# Mutating a nanobody against a VapC family toxin

The target is a VapC family toxin from a type II toxin-antitoxin system of Methanomicrobiales.

Target sequence: MVVLDTSFLIDLIKKDKRAMVKLLALEEDNEMICTTIVNVLELFKGAYRSSQTDKNKRLVEEIISSLILLQIEPGVLDTFGKLSSELLTYGNRIGDFDELIAAICISNNQSIVTRDSHFTRLPGLDVQSY

Starting nanobody, numbered sequentially rather than by an antibody scheme: QVQLQESGGGLVQAGGSLRLSCAASGSTFSIRGMGWYRQAPGKEREFVATIILNSLILYADSVKGRFTISRDNAKNTVYLQMNSLKPEDTAVYYCAVKLKYRRGSPVRERYWGQGTQVTVSS

In silico complex, binder last:
């Protein structure tokens, strides 16, 4: 199972060739493809900031209807707290949303597909670039 | 279970056109993606065109601009319109589908049709 990050989902909406080729490769490997509720929140925030809110919301809903949507389960609580505290201690914070996304991935033992190099610095998280 | 039936293959002269159809039956409400692959003699099966996540369309570079994939959701049928056909397009064309996941479900399989022969003469 693999988690699609916000940057990857945006690139799919834009029909970016690298993102589309990566998605095909994941489908060919028979990976279960998911995203998190936090990623969806980021996409909705972006849609409401755009000049075409209703269009962009429909695009997001269409894409995520075919994905498994990971929630914030109780198992995320300690993982998020430990990760966020450790990153703060070493001056390596990547932001609350990205740290929460990472905690969800770590708690589910899943890799993440992203353009954001921030995630490569996190212990216990496998990162796939594209 | 999903059953796939391809049709529309045949012999055509270079520069000609064919339209392939793939009708899906069985548990079709669970389909999340449909596509076309092809296999020439002595070669590996290769990607041609697909509709991924029910809405995203991708083409192999070798067919882009000449082939068009479309879907009729009411009939659970995917089509491949092939224009400006070349001898290099000669292959068995396979329809493939992916099913929706459910948490706790072991389903990861892609379902394949039996294939339809396309032959493009020079």
């Amino acid at each position: 199972m693999v988690v699609l990050d916000t940057s990857f989902l945006i690139d799919l909406i834009k029909k970016d060739k690298r993102a589309m080729v990566k998605l095909l490769a994941l489908e060919e490997d028979n990976e279960m493809i998911c995203t998190t509720i936090v990623n969806v929140l980021e996409l909705f925030k972006g849609a409401y900031r755009s000049s075409q809110t209703d269009k962009n919301k429909r695009l997001v809903e269409e894409i995520i209807s075919s994905l498994i949507l990971l929630q914030i389960e109780p198992g995320v609580l300690d993982t998020f707290g430990k990760l966020s505290s450790e990153l703060l201690t070493y001056g390596n914070r990547i932001g609350d949303f990205d740290e929460l996304i990472a905690a969800i991935c770590i708690s589910n033992n899943q890799s993440i597909v992203t353009r954001d190099s921030h995630f490569t610095r996190l212990p216990g998280l496998d990162v796939q670039s594209y | 279970q999903v059953q796939l039936q391809e049709s529309g293959g045949g012999l055509v002269q270079a520069g000609g056109s064919l339209r392939l159809s793939c009708a899906a039956s069985g548990s079709t409400f669970s389909i999340r993606g449909m596509g076309w692959y092809r296999q020439a003699p002595g070669k590996e099966r290769e990607f041609v065109a697909t509709i991924i996540l029910n809405s995203l369309i991708l083409y192999a570079d070798s067919v882009k601009g000449r082939f068009t994939i479309s879907r009729d959701n009411a009939k659970n049928t995917v089509y491949l319109q092939m224009n400006s056909l070349k001898p290099e397009d000669t292959a068995v064309y396979y329809c493939a589908v992916k099913l929706k996941y459910r948490r706790g479900s072991p389903v990861r399989e892609r379902y394949w049709g039996q294939g339809t022969q396309v032959t493009v003469s020079s």

All structures and outcomes here are computed predictions, and none has been checked by experiment.

## 1. Leu58Val/Tyr101Met/Ser105Asn

Leu58Val/Tyr101Met/Ser105Asn ranks about level with the starting design, which remains the baseline. In CDR2, the shorter Val58 only grazes target Met20 and Leu24, where leucine packs. In CDR3, Met101 keeps target Ile68 but loses tyrosine's contacts with Glu31, Met32 and Ile33, while Asn105 finds no lasting partner. New hydrogen bonds from binder Asn54 and Lys100 to the target backbone may offset the losses.

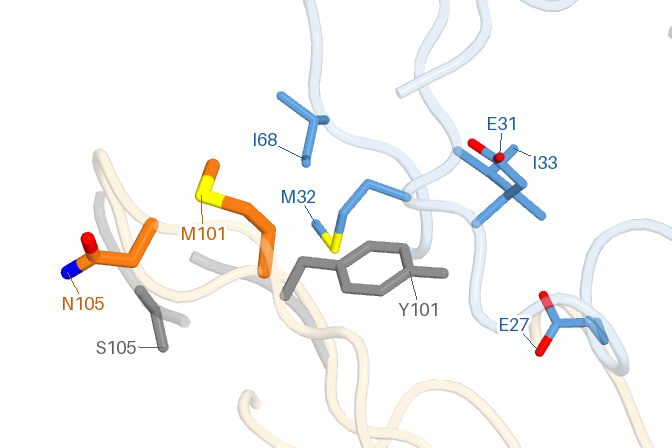
Tyr101Met and Ser105Asn, with old side chains in gray, new ones in orange, and target Glu27, Glu31, Met32, Ile33 and Ile68 in blue. These views use one predicted model apiece and draw its polar contacts as dashes; the description keeps to bonds found in a majority of the models.

## 2. Tyr101Pro

Tyr101Pro is expected to make little difference and is not kept. Proline still rests on target Met32 and Ile68, but gives up Ile33 and the hydrogen bond to the Glu31 backbone. Binder Lys100 picks up target Ser65 and Ser66, which may compensate.

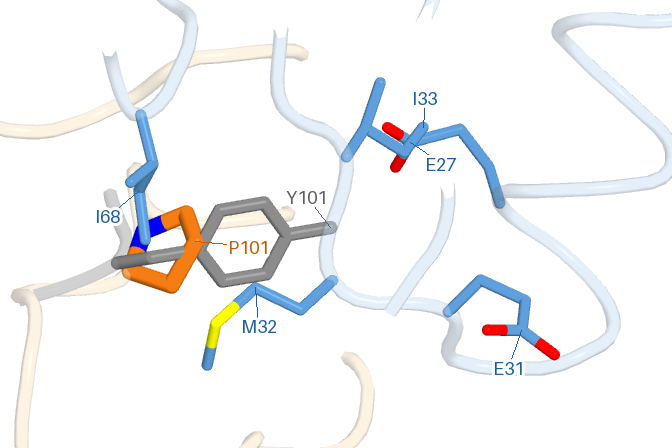
Tyr101Pro beside target Glu31, Met32, Ile33 and Ile68.

## 3. Arg103Tyr

Arg103Tyr ranks higher and becomes the baseline. This CDR3 arginine only brushes target Leu70 and Asn108, and tyrosine makes no stable contact, so direct interactions don't explain the gain. Elsewhere, binder Pro106 and Arg108 settle against target Met32, while binder Tyr101 stops packing against target Ile33. The benefit may come from how the loop sits.

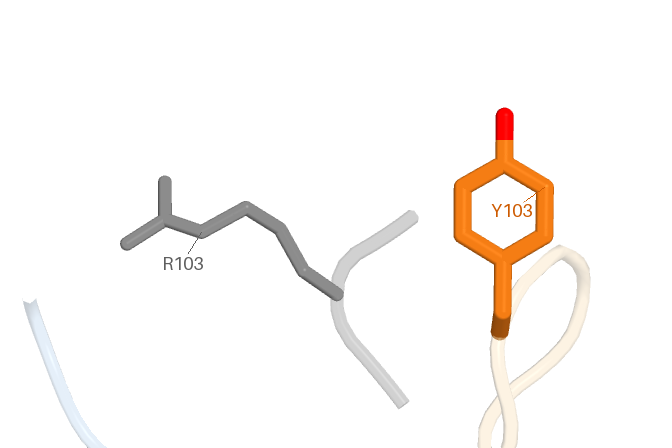
Arg103Tyr, with the old binder superimposed on the new pose.

## 4. Leu53Lys/Ser55His/Tyr101Ile

Leu53Lys/Ser55His/Tyr101Ile is expected to hurt badly, and no reliable binding mode emerges. In the baseline, binder Leu53 lies against target Leu23, Ser66 and Leu67, and binder Ser55 skims target Glu62 and Ile63. Putting a charged lysine among leucines is plausibly costly, as is losing binder Tyr101's hydrogen bonds, but this trial cannot separate the effects.

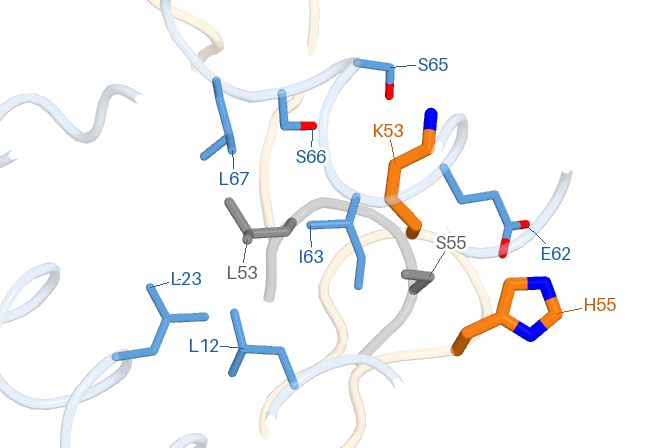
Leu53Lys and Ser55His, overlaid on the earlier pose near target Leu23, Glu62, Ile63, Ser66 and Leu67.

## 5. Pro106Leu

With Pro106Leu the ranking hardly moves, so proline stays. Either CDR3 side chain lies against target Met32, suggesting that a larger nonpolar group adds little here. Binder Tyr101 loses its hydrogen bond to the target Glu31 backbone at no evident cost.

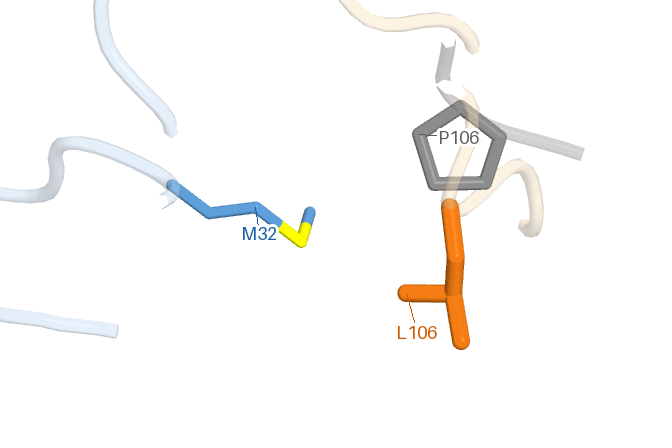
Pro106Leu next to target Met32.

## 6. Leu53Arg/Leu58Phe/Tyr101His

Leu53Arg/Leu58Phe/Tyr101His ranks far lower than the baseline. The nanobody cannot be placed with confidence, leaving only the old contacts to reason from. Arg53 brings charge to a largely nonpolar site, Phe58 adds bulk where leucine meets target Met20 and Leu24, and His101 shortens a side chain that reaches the target backbone. Any of these could contribute.

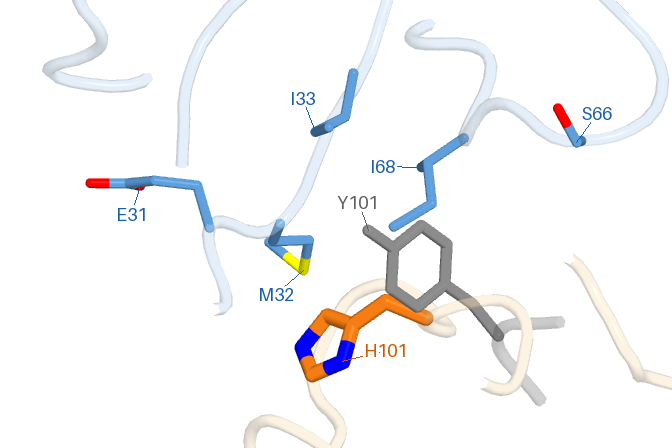
Tyr101His with target Glu31, Met32, Ile33, Ser66 and Ile68.

## 7. Arg32Ile

Arg32Ile, in CDR1, is expected to hurt. Arginine forms a salt bridge with target Glu27, whereas isoleucine cannot and leans on target Ser66 instead. The pose shifts, breaking the framework links from binder Tyr37 to target Glu28 and from binder Asp61 to target Lys17. Arg32 may therefore help orient the whole nanobody.

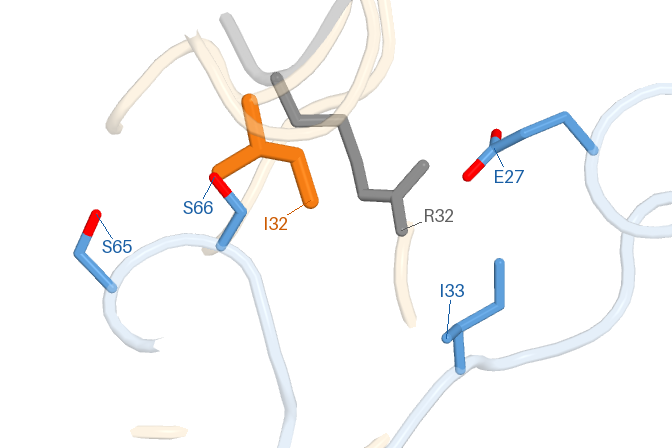
Arg32Ile among target Glu27, Ile33, Ser65 and Ser66.

## 8. Arg108Lys

Arg108Lys comes out about even and is not carried forward. Both side chains lie against target Met32, a contact that apparently does not need arginine's guanidinium group. As in trial 5, the hydrogen bond from binder Tyr101 to target Glu31 disappears without a clear penalty.

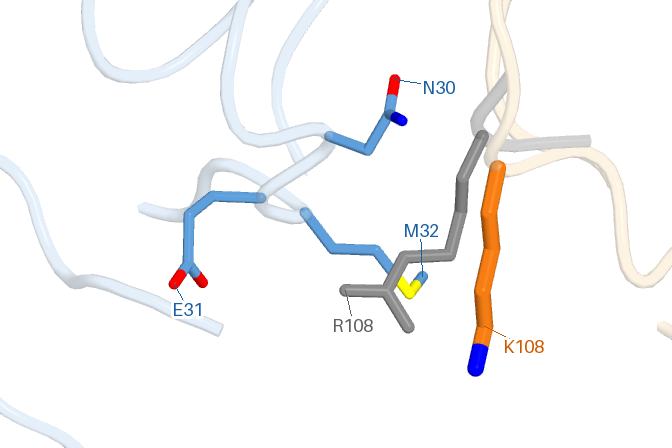
Arg108Lys near target Asn30, Glu31 and Met32.

## 9. Tyr101Ile

On its own, Tyr101Ile ranks lower. The baseline tyrosine hydrogen-bonds to the backbone of target Glu31 and Ile33 and covers Met32 and Ile68, while isoleucine retains only Met32. Binder Pro106 and Arg108 also come away from that methionine. Since proline is tolerated at 101 before Arg103Tyr, the cost may depend on the loop's present arrangement as well as on the side chain.

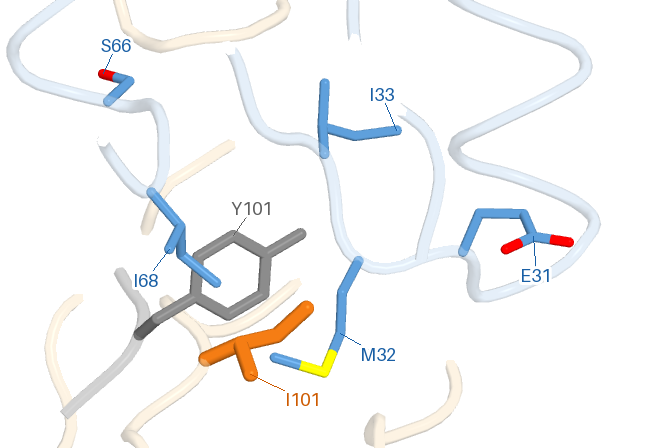
Tyr101Ile facing target Glu31, Met32, Ile33 and Ile68.

## 10. Ser55Asn/Leu58Asn/Lys98Pro

Ser55Asn/Leu58Asn/Lys98Pro is expected to hurt severely and yields no trustworthy pose. Binder Ser55 has little contact to lose, but Asn58 puts a polar amide where leucine covers target Met20 and Leu24. Pro98 removes the lysine that forms a salt bridge with target Glu27, and it also constrains the CDR3 backbone. The damage cannot be assigned to one mutation.

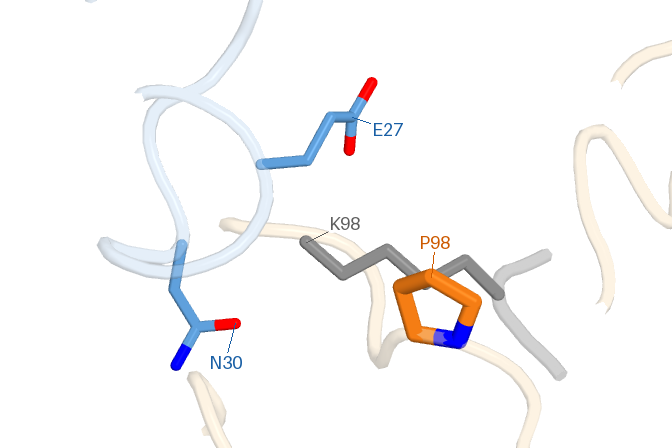
Lys98Pro, superimposed on the earlier pose beside target Glu27 and Asn30.

## 11. Arg32Lys

Arg32Lys ranks far lower, with no dependable placement on the target. Positive charge alone is evidently not enough, and the salt bridge to target Glu27 may need arginine's reach and its flat, hydrogen-bonding tip. The contacts don't explain why lysine fares even worse than isoleucine.

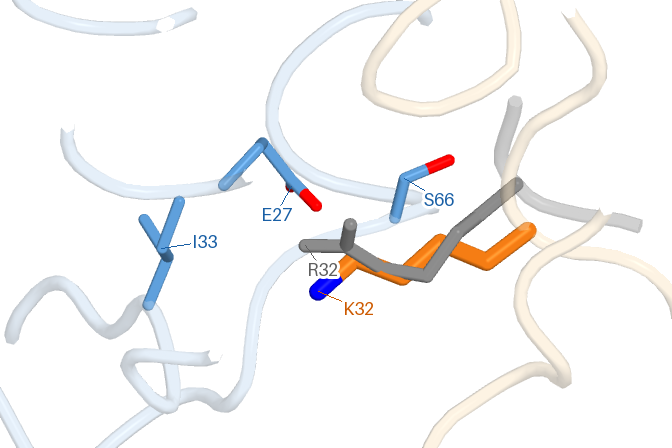
Arg32Lys with target Glu27, Ile33 and Ser66.

## 12. Arg32Thr/Ser55Asn/Lys100Phe

Together, Arg32Thr/Ser55Asn/Lys100Phe are expected to hurt. Two loosely engaged binder positions gain partners: Asn55 hydrogen-bonds to target Glu62, and Phe100 meets target Ile68. However, Thr32 scarcely reaches target Glu27, and binder Tyr101 lets go of target Glu31 and Met32. The missing Glu27 salt bridge is a likely cause, given the other mutations at 32, though it is not isolated here.

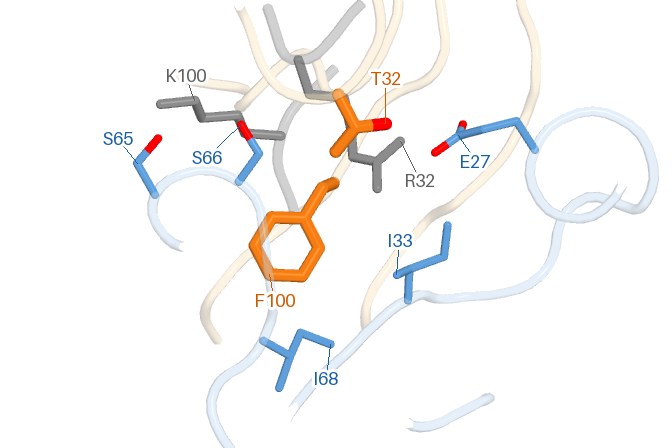
Arg32Thr and Lys100Phe near target Glu27, Ser65, Ser66 and Ile68.

## 13. Ile52Thr

The Ile52Thr variant ranks much lower and has no convincing docked structure. In the baseline, this CDR2 isoleucine presses against Leu23, Leu24 and Glu27 on a target helix. Threonine is also branched, but smaller and polar, so the result suggests that this helix face needs hydrophobic cover.

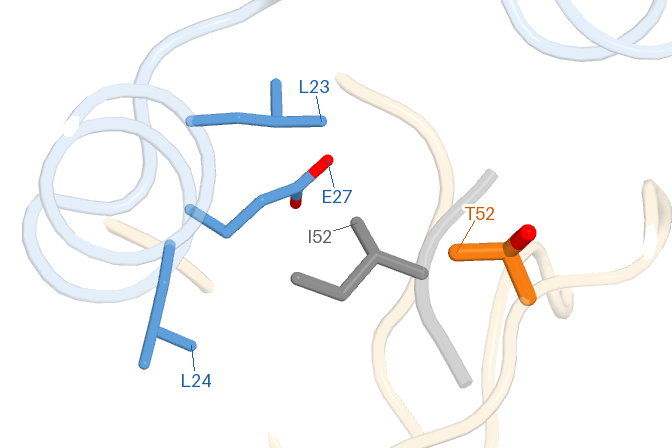
Ile52Thr, placed on the earlier pose against target Leu23, Leu24 and Glu27.

## 14. Tyr101His

Tyr101His alone is expected to hurt. Histidine keeps target Ile68 but loses Met32 and tyrosine's hydrogen bonds to the target backbone. Binder Val107 moves onto target Asn30 and Met32, while binder Pro106 and Arg108 lose their hold on Met32. The same loss accompanies Tyr101Ile, suggesting that tyrosine supports this baseline's CDR3 arrangement.

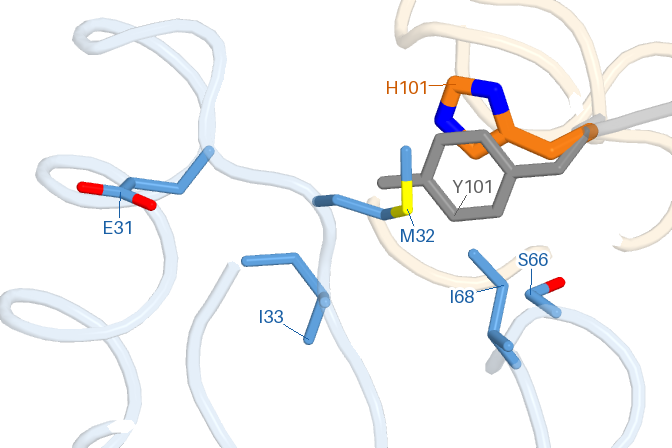
Tyr101His alongside target Glu31, Met32, Ile33 and Ile68.

## 15. Arg32Tyr

Arg32Tyr ranks lower, leaving the trial 3 design as the baseline. The ring lies against target Ile33, and the salt bridge to target Glu27 is gone. Binder Ile52 also loses that glutamate, and binder Leu53 loses target Leu23. As with isoleucine, new packing seems a poor substitute for arginine's interaction.

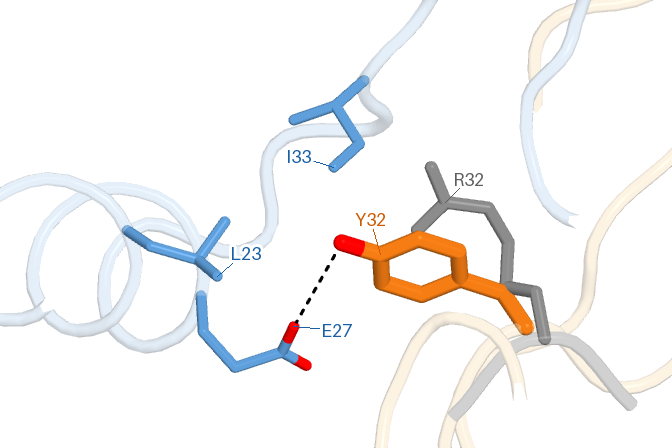
Arg32Tyr near target Leu23, Glu27 and Ile33, with the old binder overlaid on the new pose.

## 16. Ile52Leu/Leu53Phe/Ser55Phe

Ile52Leu/Leu53Phe/Ser55Phe is expected to help, and all three mutations enter the baseline. Where serine makes only glancing contact, Phe55 packs against target Leu59, Glu62 and Ile63. Leu52 keeps target Leu23 but loses Leu24 and Glu27, and Phe53 trades target Leu67 for Ile63. Binder Asn54 also gains a hydrogen bond to target Glu62. Burying more nonpolar helix surface could explain the gain, although no single mutation can take the credit.

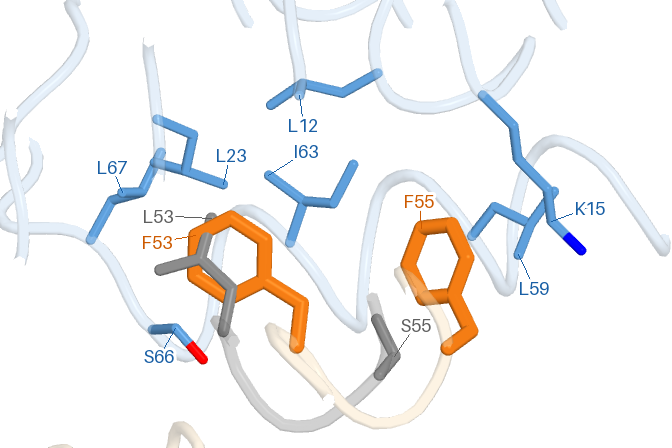
Leu53Phe and Ser55Phe among target Leu23, Leu59, Ile63, Ser66 and Leu67.

## 17. Lys98Tyr/Lys100Thr/Pro106Val

Against the new baseline, Lys98Tyr/Lys100Thr/Pro106Val ranks lower and is dropped. Tyr98 still touches target Glu27 but cannot form lysine's salt bridge. Thr100 keeps target Ser66 while losing a salt bridge to Glu62 and a hydrogen bond to Ser65. Val106 holds target Ile68 but not Met32. Removing positive charges opposite acidic residues is a reasonable, unproven explanation.

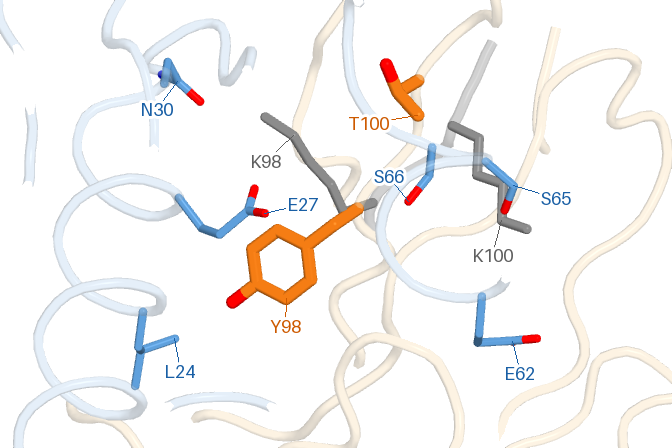
Lys98Tyr and Lys100Thr with target Glu27, Asn30, Glu62, Ser65 and Ser66.

## 18. Phe53Leu

Phe53Leu, which restores the original residue, ranks far higher and is kept. Leucine itself contacts less, retaining target Leu23 but not Ile63 or Ser66. Other binder residues recover contacts, however: Leu52 with target Leu24, Lys98 with the target Glu27 backbone, and Tyr101 with target Met32. The smaller side chain probably lets the surrounding interface seat better.

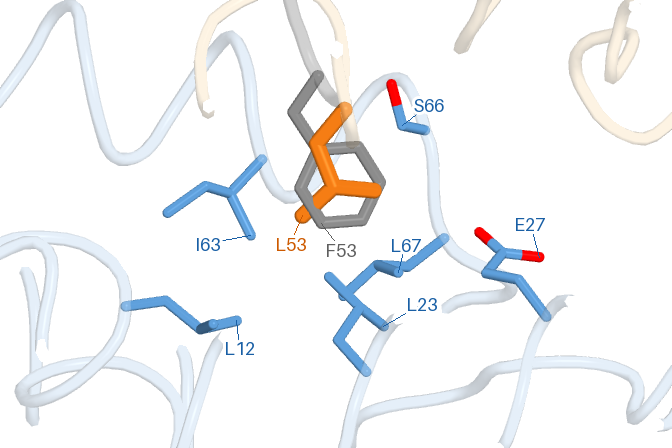
Phe53Leu beside target Leu23, Glu27, Ile63, Ser66 and Leu67.

## The best design and what this target wants

The trial 18 design is the best overall. It carries Ile52Leu/Ser55Phe/Arg103Tyr, ranks far higher than the start, and has a confidently predicted interface.

Final sequence: QVQLQESGGGLVQAGGSLRLSCAASGSTFSIRGMGWYRQAPGKEREFVATILLNFLILYADSVKGRFTISRDNAKNTVYLQMNSLKPEDTAVYYCAVKLKYRYGSPVRERYWGQGTQVTVSS

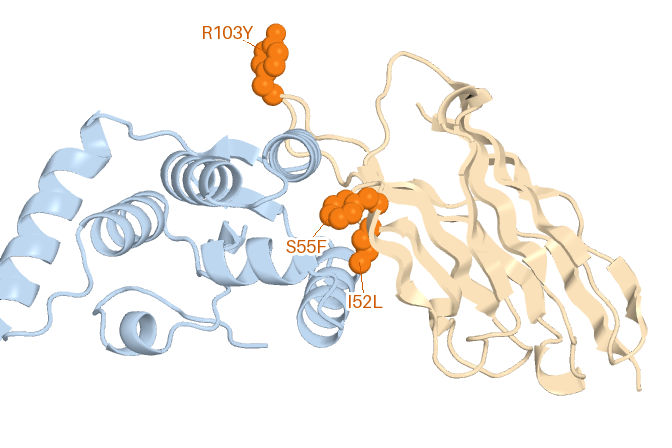
The final complex, with the target in pale blue, the binder in pale orange, and the Ile52Leu, Ser55Phe and Arg103Tyr side chains as orange spheres.

The predictions favor a hydrophobic CDR2 against the target's helices. Binder Leu52, Leu53, Leu56 and Leu58 cover the patch around target Met20, Leu23 and Leu24, and binder Phe55 extends that cover to target Leu59 and Ile63. Leu52 and Phe55 are supported only as a pair, and alongside them leucine suits position 53 much better than phenylalanine.

Beside this patch, the predictions favor binder Arg32 and Lys98 paired with target Glu27, with the firmer evidence for arginine. In CDR3, they favor Tyr103, which seems to act indirectly. With it in place, they prefer Tyr101, which packs against target Met32 and Ile68 and hydrogen-bonds to the Ile33 backbone. Binder positions 106 and 108 tolerate leucine and lysine respectively.

The changes to avoid are replacing binder Arg32, even with lysine, putting a small polar residue at 52, and using isoleucine or histidine at 101. Positive charge at 53 and loss of Lys98 also look unfavorable, though both appear only in combination with other mutations.